Client: The target is an alpha-1,2-fucosyltransferase from Phocaeicola vulgatus. The site mixes aromatic and aliphatic side chains with charged ones, so a binder has to cover a greasy surface without stranding charges away from water.

The target sequence is: MSEKNQSLLKDIQNSNSVGVHIRRGDYMTKQNLVIFGNICTQKYYHDAIRIITEKVNDAVFYVFSDDISWVQTHLDIPNAVYVNWNTGESSIYDMYLMSSCKYNIIANSTFSYWAARLNKKTNMVIYPSKWYNTFTPDIFPESWCGI

The starting design, a 90-residue minibinder, is: HRRRERIRRLIREFRRREHVRLPEEFEELVFEFAVDRLEEDDPDFPRELAFLLAFLFEFGEDPSRERDFAFDPDDPLFREAYDLVRELLR

Predicted starting complex, target first:
Amino acid sequence: MSEKNQSLLKDIQNSNSVGVHIRRGDYMTKQNLVIFGNICTQKYYHDAIRIITEKVNDAVFYVFSDDISWVQTHLDIPNAVYVNWNTGESSIYDMYLMSSCKYNIIANSTFSYWAARLNKKTNMVIYPSKWYNTFTPDIFPESWCGI
Amino acid sequence: HRRRERIRRLIREFRRREHVRLPEEFEELVFEFAVDRLEEDDPDFPRELAFLLAFLFEFGEDPSRERDFAFDPDDPLFREAYDLVRELLR
Repeated sequence: MSEKNQSLLKDIQNSNSVGVHIRRGDYMTKQNLVIFGNICTQKYYHDAIRIITEKVNDAVFYVFSDDISWVQTHLDIPNAVYVNWNTGESSIYDMYLMSSCKYNIIANSTFSYWAARLNKKTNMVIYPSKWYNTFTPDIFPESWCGI
Repeated sequence: HRRRERIRRLIREFRRREHVRLPEEFEELVFEFAVDRLEEDDPDFPRELAFLLAFLFEFGEDPSRERDFAFDPDDPLFREAYDLVRELLR
């Protein structure tokens, strides 16, 4: 694991860290919008962030996304740290870093689902209660917070 | 320790048979998850582990891969992973 990722892990462990995942890339194609679209909306992230900020003092939001530029211009995330260096084969380290956060806000994506599911230390996972436009699989622990 | 050794053997065999590379830190997360689920004696554990392994295989092949129906029991990757999990956890 790179020095940059090791340093970030330390910051995550020493803060009220919230891992936020936004998947846009392939989800924005016409075909994939039918299946995945209009679920993790700006409203979803706004509501999830509000739940965290009302509960957690001094939360630090670690933002993981395949489209960091879009997130920076369209989502108002307080105390944000944008993790924009783990690309390609290194993107597995984003998953590891998300699984080390104290809170998780996930997308309707297996990438962030498994990051949160593997996270033994999480205090709260917020997920979209509607997962696909066609159906919602029964995969969410009872302790997770669907909205 | 016998449960831990079974899980470690399973992960090692999955990596060998499927040629999957996992960072050491992430492999440890996968290992601990599997041990906890096996210790819980959850009847869904083989299915859950198969979904995780299918995800890791697909992600390892192409991190930009867009096939996010990993919770589909008819997915060929899931079927292959499930057969492996059942074989190695016998």

Consultant: The binder meets the site with its second and third helices and some loop residues. All structures and binding effects here are predictions from modelled interfaces, not measurements. Each round makes a substitution in the incumbent, the best design so far.

Client: Round 1 takes binder Phe59 to Lys. In helix 3, that ring lies against target Ser91, Ile92 and Phe111. What happens?

Consultant: Predicted binding is about the same, and the starting design remains the incumbent. Lysine still touches Phe111 but sits near the like charge of target Arg23. Binder Glu66 gains a hydrogen bond to target Ser109, which may offset any cost.

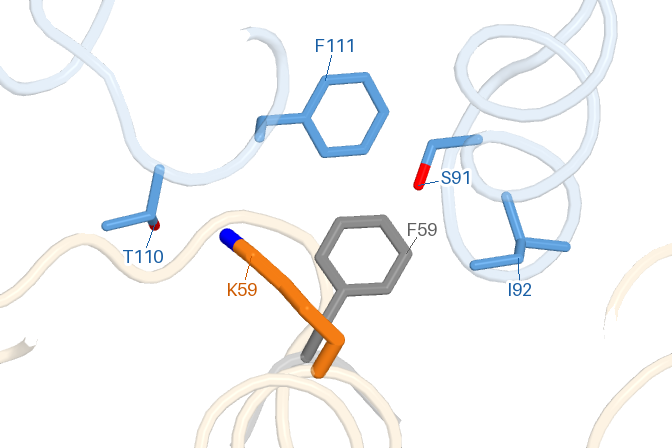
Binder Phe59 to Lys, with the old side chain gray, the new one orange, and target Ser91, Ile92, Thr110 and Phe111 blue. Dashes in these pictures mark polar contacts in a single prediction; the text counts only contacts that most of the models share.

Client: Binder Asp36, in helix 2, forms a salt bridge with target Lys120. What about Asp36 to Asn?

Consultant: The modelled interaction hardly changes, so Asp36 stays. The neutral amide only grazes Lys120, suggesting that this salt bridge contributes little.

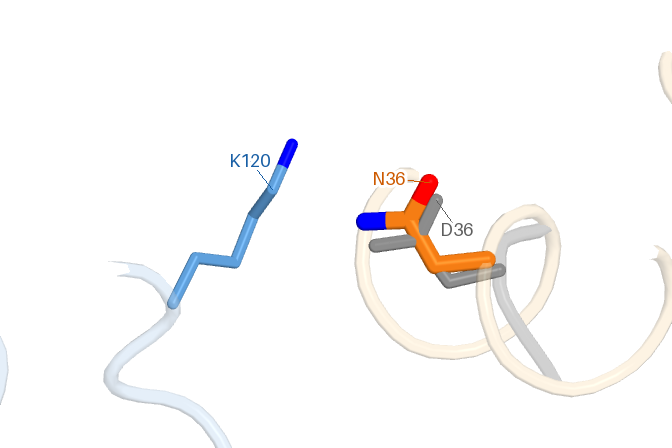
Binder Asp36 to Asn, beside target Lys120.

Client: Round 3 is Phe71 to Val, in a binder loop. The ring contacts target Thr110, Tyr113, Trp114 and Ile139.

Consultant: It is expected neither to help nor to hurt, and is not kept. Valine has no consistent contact with the target. The contacts don't explain why losing that packing costs so little.

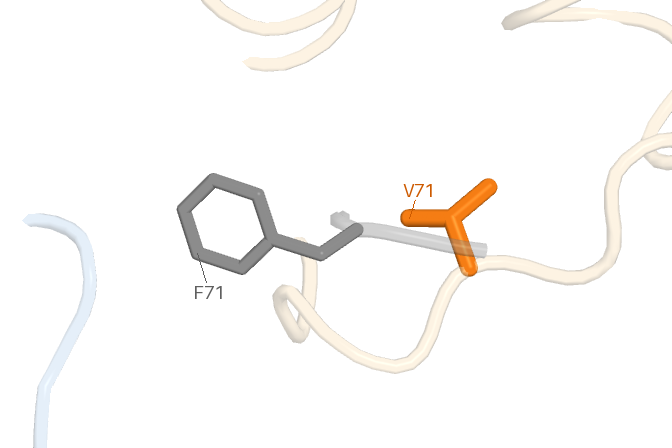
Binder Phe71 to Val, with the old binder overlaid on the new pose and no target residue near enough to draw.

Client: Binder Leu52, in helix 3, rests on target Trp114. How does Leu52 to Ala fare?

Consultant: It is a far poorer predicted binder, so leucine stays. Alanine still touches Trp114, but a methyl group probably covers much less of the indole ring.

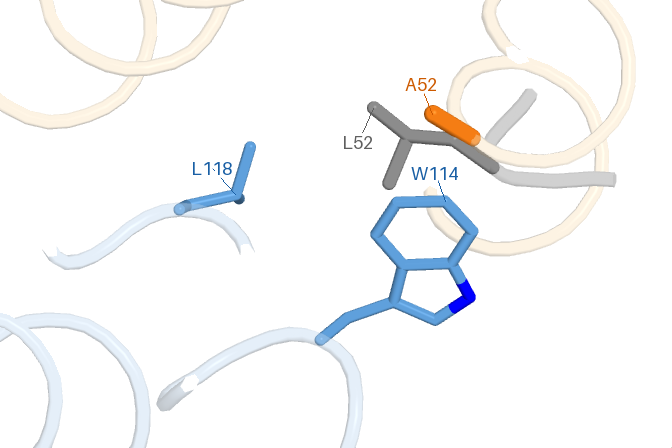
Binder Leu52 to Ala, with target Trp114 and Leu118.

Client: And Leu52 to Gln, at that same spot against target Trp114?

Consultant: That is predicted to destabilize the complex greatly, and is set aside. No reliable bound arrangement emerges, so its contacts are uncertain. Plausibly, a polar amide gives up water here without finding a hydrogen-bond partner.

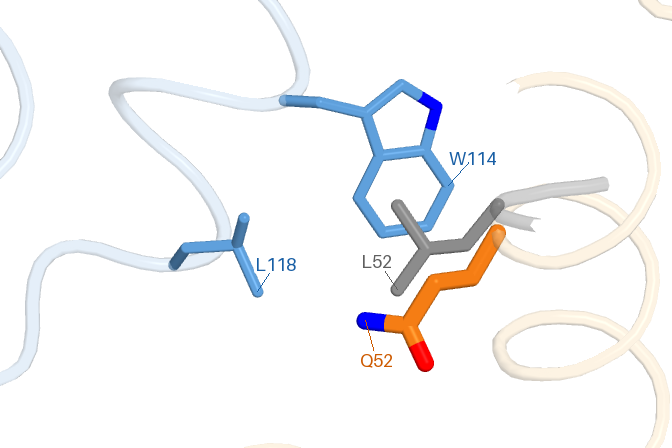
Binder Leu52 to Gln, with target Trp114 and Leu118.

Client: Round 6 changes binder Glu66 to Asp. This loop glutamate only brushes target Arg23 and Asp26.

Consultant: Expected affinity is essentially unchanged, and Glu66 stays. Aspartate lies against Arg23, forming a salt bridge and a backbone hydrogen bond with it. The cost of shedding water or ordering the loop may cancel those gains.

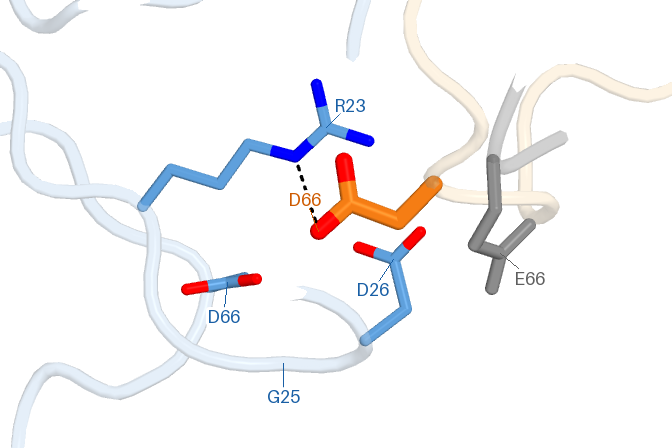
Binder Glu66 to Asp, with the old binder overlaid on the new pose, near target Arg23, Gly25, Asp26 and the target's own Asp66.

Client: In helix 3, binder Glu48 makes a salt bridge with target Arg117. What does Glu48 to Asp do?

Consultant: The modelled interaction gets stronger, and this design becomes the incumbent. Asp48 keeps the bridge. Elsewhere, binder Phe51 now meets target Trp114, while binder Ser64 and Glu66 gain backbone hydrogen bonds to target Arg23 and Asp26, respectively. Holding the same partner with a side chain one methylene shorter may let the binder seat more snugly.

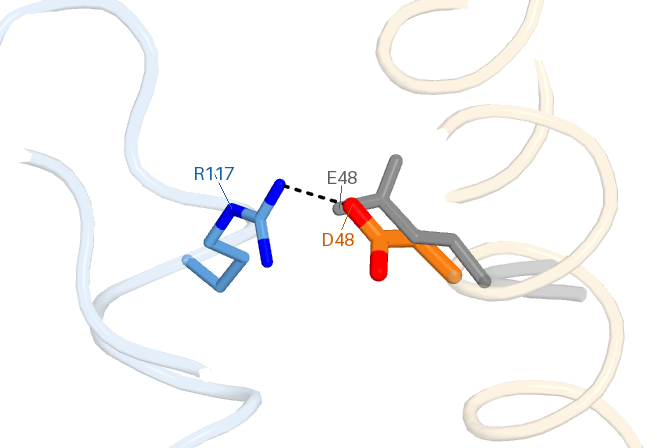
Binder Glu48 to Asp, beside target Arg117.

Client: Round 8 applies Leu52 to Ala to the binder carrying Asp48. The leucine still sits on target Trp114.

Consultant: The substitution is expected to reduce affinity, and the incumbent stands. Alanine reaches Trp114, but binder Phe59 loses target Ser91, and binder Glu66 loses its backbone hydrogen bond to target Asp26. Leucine's bulk may therefore support contacts beyond its own.

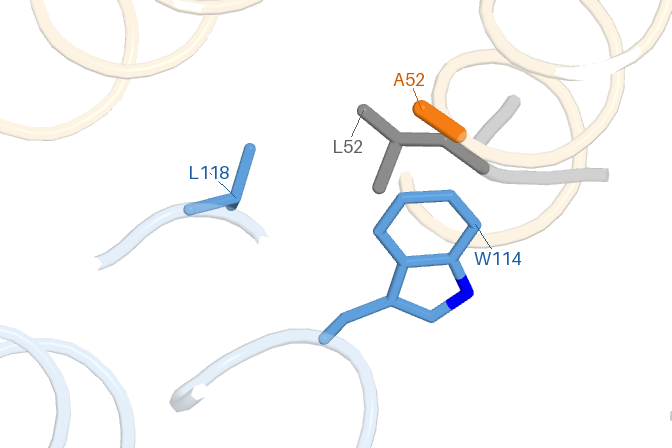
Leu52 to Ala in the Asp48 binder, with target Trp114 and Leu118.

Client: What about binder Glu32 to Asp, in helix 2? The glutamate pairs with target Lys120.

Consultant: Predicted stability stays about level, so Glu32 is retained. The shorter acid scarcely reaches Lys120, another sign that pairing with this lysine is worth little.

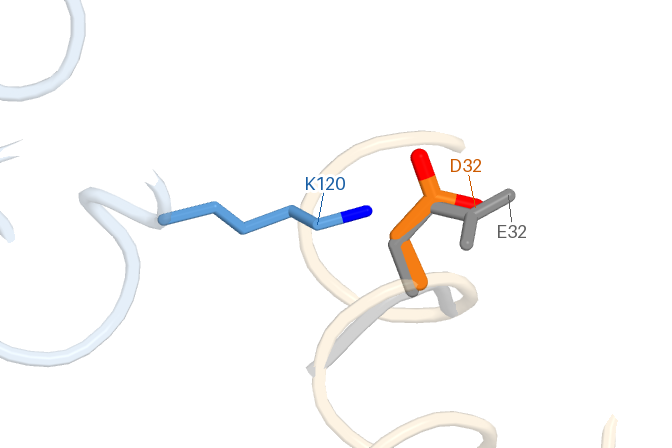
Binder Glu32 to Asp, beside target Lys120.

Client: Round 10 is binder Asp44 to Arg, in helix 3, where the aspartate has no lasting target contact.

Consultant: It is neither a better nor a poorer predicted binder, and is not carried forward. Arginine finds no steady partner either, probably explaining why the charge reversal is tolerated.

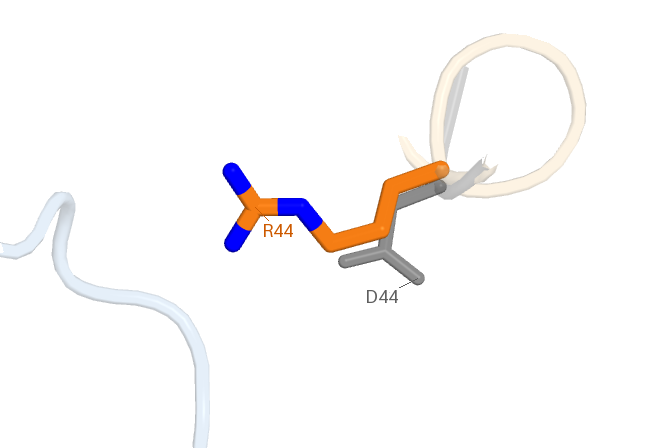
Binder Asp44 to Arg, with no target residue close enough to show.

Client: Binder Phe26, in helix 2, touches target Ile92, Met95 and Leu118 in the incumbent. How does Phe26 to Ile compare?

Consultant: It is expected to enhance affinity, so the incumbent now carries Ile26 along with Asp48. Isoleucine keeps Ile92 and Met95 and trades Leu118 for target Tyr96. A compact, branched hydrocarbon seems to fit this patch better than a broad, flat ring.

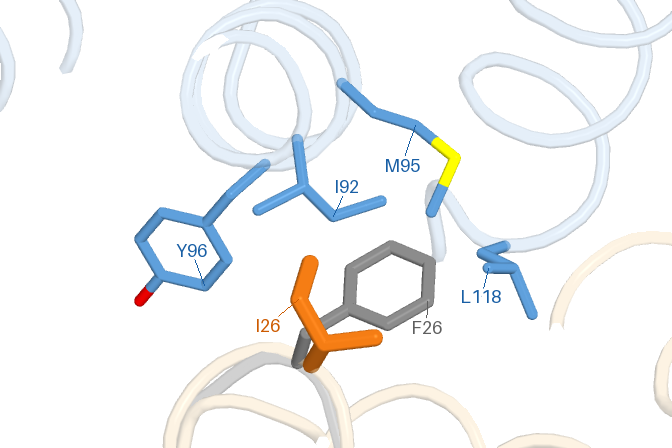
Binder Phe26 to Ile, among target Ile92, Met95, Tyr96 and Leu118.

Client: Round 12 takes binder Phe55 to Tyr. This helix 3 ring nestles among target Met95, Thr110, Phe111 and Trp114.

Consultant: The modelled interaction gets weaker, and Phe55 stays. Tyrosine loses Phe111, and binder Ile26, Phe33 and Phe59 lose target Met95, Trp114 and Ser91, respectively. Binder Asp62 picks up target Gly88 and Glu89, and binder Pro63 picks up Ser91. The added hydroxyl probably fits badly in this largely nonpolar spot and disturbs the surrounding packing.

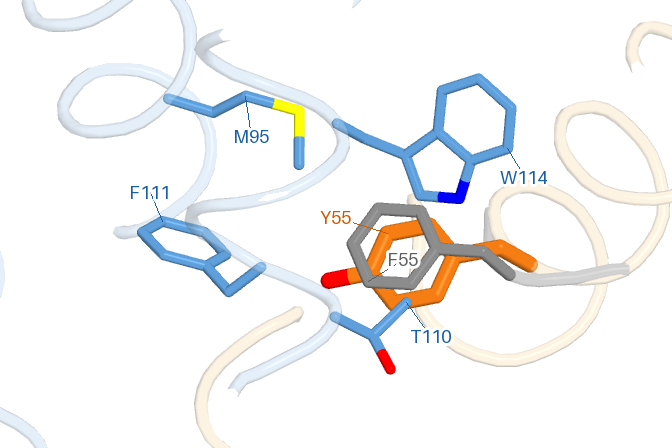
Binder Phe55 to Tyr, among target Met95, Thr110, Phe111 and Trp114.

Client: Next is binder Glu66 to Gly. In this incumbent, the glutamate has a salt bridge with target Arg23 and a backbone hydrogen bond to target Asp26. It also lies against target Tyr27, Phe36, Ser109 and Thr110, hydrogen bonding to Ser109 and to Thr110, including its backbone.

Consultant: This one is expected to hurt, and is not adopted. Glycine makes only a backbone hydrogen bond to Thr110. The likely cost is the lost carboxylate network, perhaps along with a floppier loop.

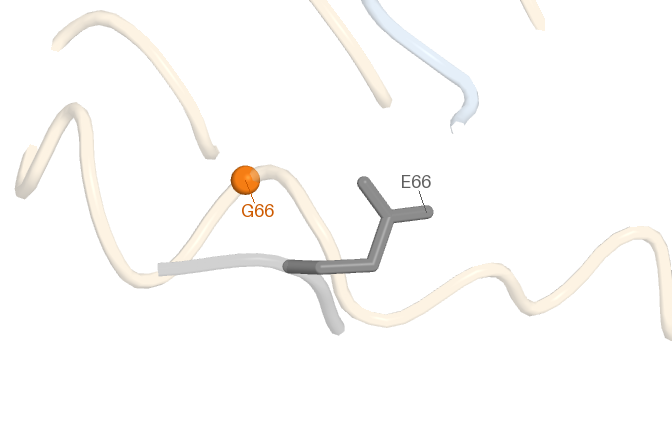
Binder Glu66 to Gly, with the old binder overlaid on the new pose and no target residue near enough to draw.

Client: And binder Glu66 to Pro, starting from that same network around target Arg23, Ser109 and Thr110?

Consultant: The result is a poorer predicted binder, leaving the incumbent in place. Proline makes just a glancing contact with Arg23. It has neither a carboxylate nor a backbone NH, and since both flexible and rigid replacements fall short, the missing polar contacts seem the common cause.

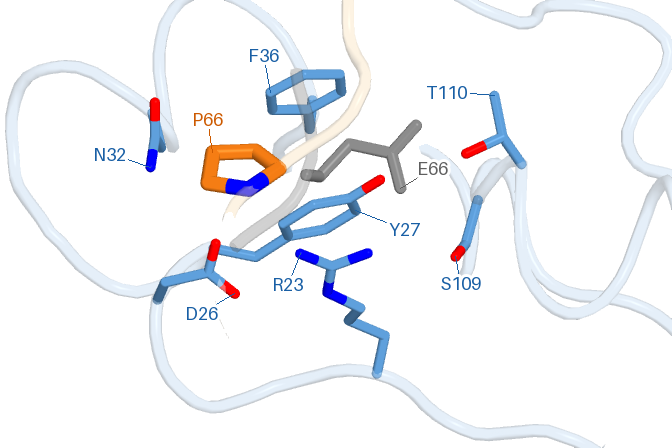
Binder Glu66 to Pro, with target residues including Arg23, Asp26, Ser109 and Thr110.

Client: Round 15 is binder Phe71 to Tyr. The ring still contacts target Thr110, Tyr113, Trp114 and Ile139.

Consultant: It is predicted to destabilize the complex, so Phe71 remains. Tyrosine holds only Ile139, although binder Glu66 gains packing against target Arg23, and binder Asp68 against target Phe36. Lost contact alone is a doubtful explanation, because valine gives up more at no predicted cost in the starting design. The hydroxyl may be hard to accommodate, or the position may matter more in this incumbent.

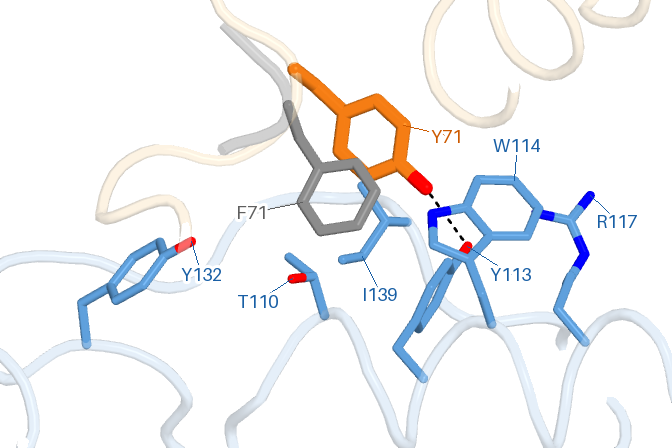
Binder Phe71 to Tyr, with target residues including Thr110, Tyr113, Trp114 and Ile139.

Client: Binder Leu52 now touches both Trp114 and Leu118 of the target. What comes of Leu52 to Tyr?

Consultant: The modelled interaction gets much weaker, and leucine is kept. Tyrosine touches the same residues, but binder Phe71 loses Trp114, and binder Glu66 loses target Phe36 and its backbone hydrogen bond to target Asp26. The larger ring may wedge the surfaces apart. Together with alanine and glutamine, this suggests that both size and nonpolar character matter here.

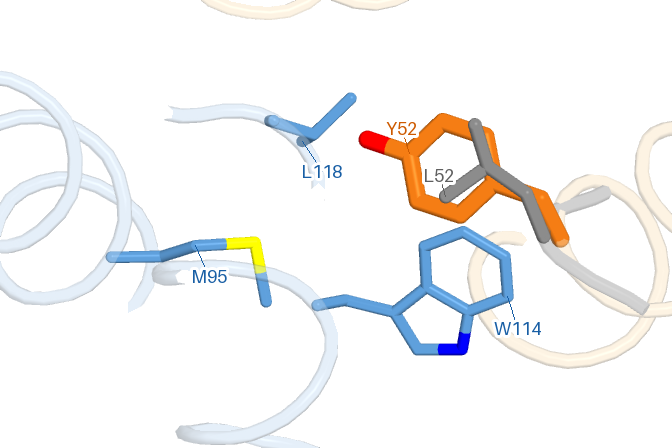
Binder Leu52 to Tyr, with target Met95, Trp114 and Leu118.

Client: Round 17 changes binder Asp36 to Glu, at the salt bridge with target Lys120.

Consultant: No real change in affinity is expected, and Asp36 stays. Despite its extra length, glutamate barely meets Lys120. As with asparagine, the bridge appears dispensable.

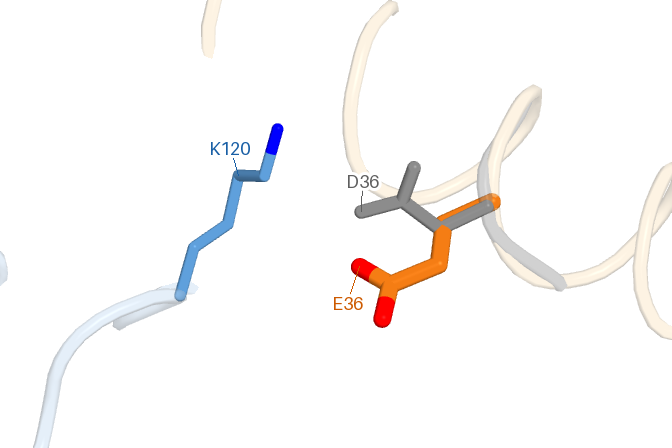
Binder Asp36 to Glu, beside target Lys120.

Client: What about binder Asp48 to Ala? The aspartate pairs with target Arg117.

Consultant: That is expected to reduce affinity sharply, so the incumbent holds. The salt bridge is gone, alanine contacts target Trp114, and the binder shifts position. Binder Pro23 leaves target Ile92 and Tyr93, and binder Glu25 leaves target Tyr96, while binder Leu29 gains Tyr93 and binder Phe33 gains target Met95 and Tyr96. The charge pair, which either acid can form, probably keeps the binder in register.

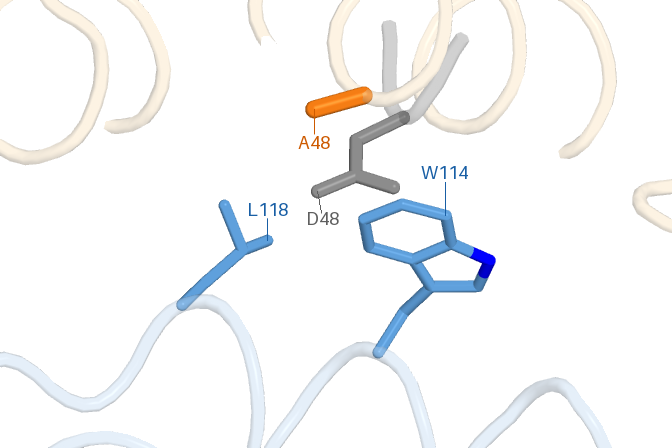
Binder Asp48 to Ala, with the old binder overlaid on the new pose, near target Trp114 and Leu118.

Client: Which design is best overall?

Consultant: The one carrying Glu48 to Asp and Phe26 to Ile. It is a far better predicted binder than the start, and its interface is modelled with confidence.

Its sequence is: HRRRERIRRLIREFRRREHVRLPEEIEELVFEFAVDRLEEDDPDFPRDLAFLLAFLFEFGEDPSRERDFAFDPDDPLFREAYDLVRELLR

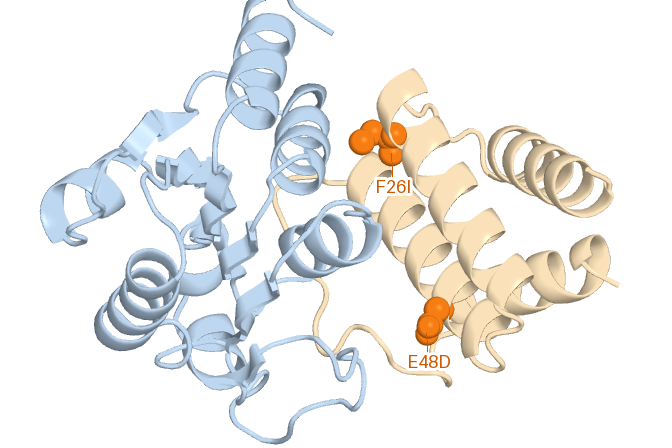
The whole final complex, with the target pale blue, the binder pale orange, and the substituted binder side chains Ile26 and Asp48 as orange spheres.

Client: So what does this target want from a binder?

Consultant: The predictions favor a closely fitted nonpolar core. That means binder Leu52 against target Trp114 and Leu118, binder Phe55 among target Met95, Thr110, Phe111 and Trp114, and a compact isoleucine at binder position 26 against target Ile92, Met95 and Tyr96.

They also favor well-placed acids: binder position 48 paired with target Arg117, preferably as aspartate, and binder Glu66 reaching target Arg23, Ser109 and Thr110. The bridges to target Lys120 appear individually expendable, and the starting binder tolerates lysine at 59, aspartate at 66 or valine at 71.

For predicted binding, avoid small, polar or bulky aromatic replacements for binder Leu52, tyrosine at binder positions 55 and 71, and removing the acid at 48 or 66.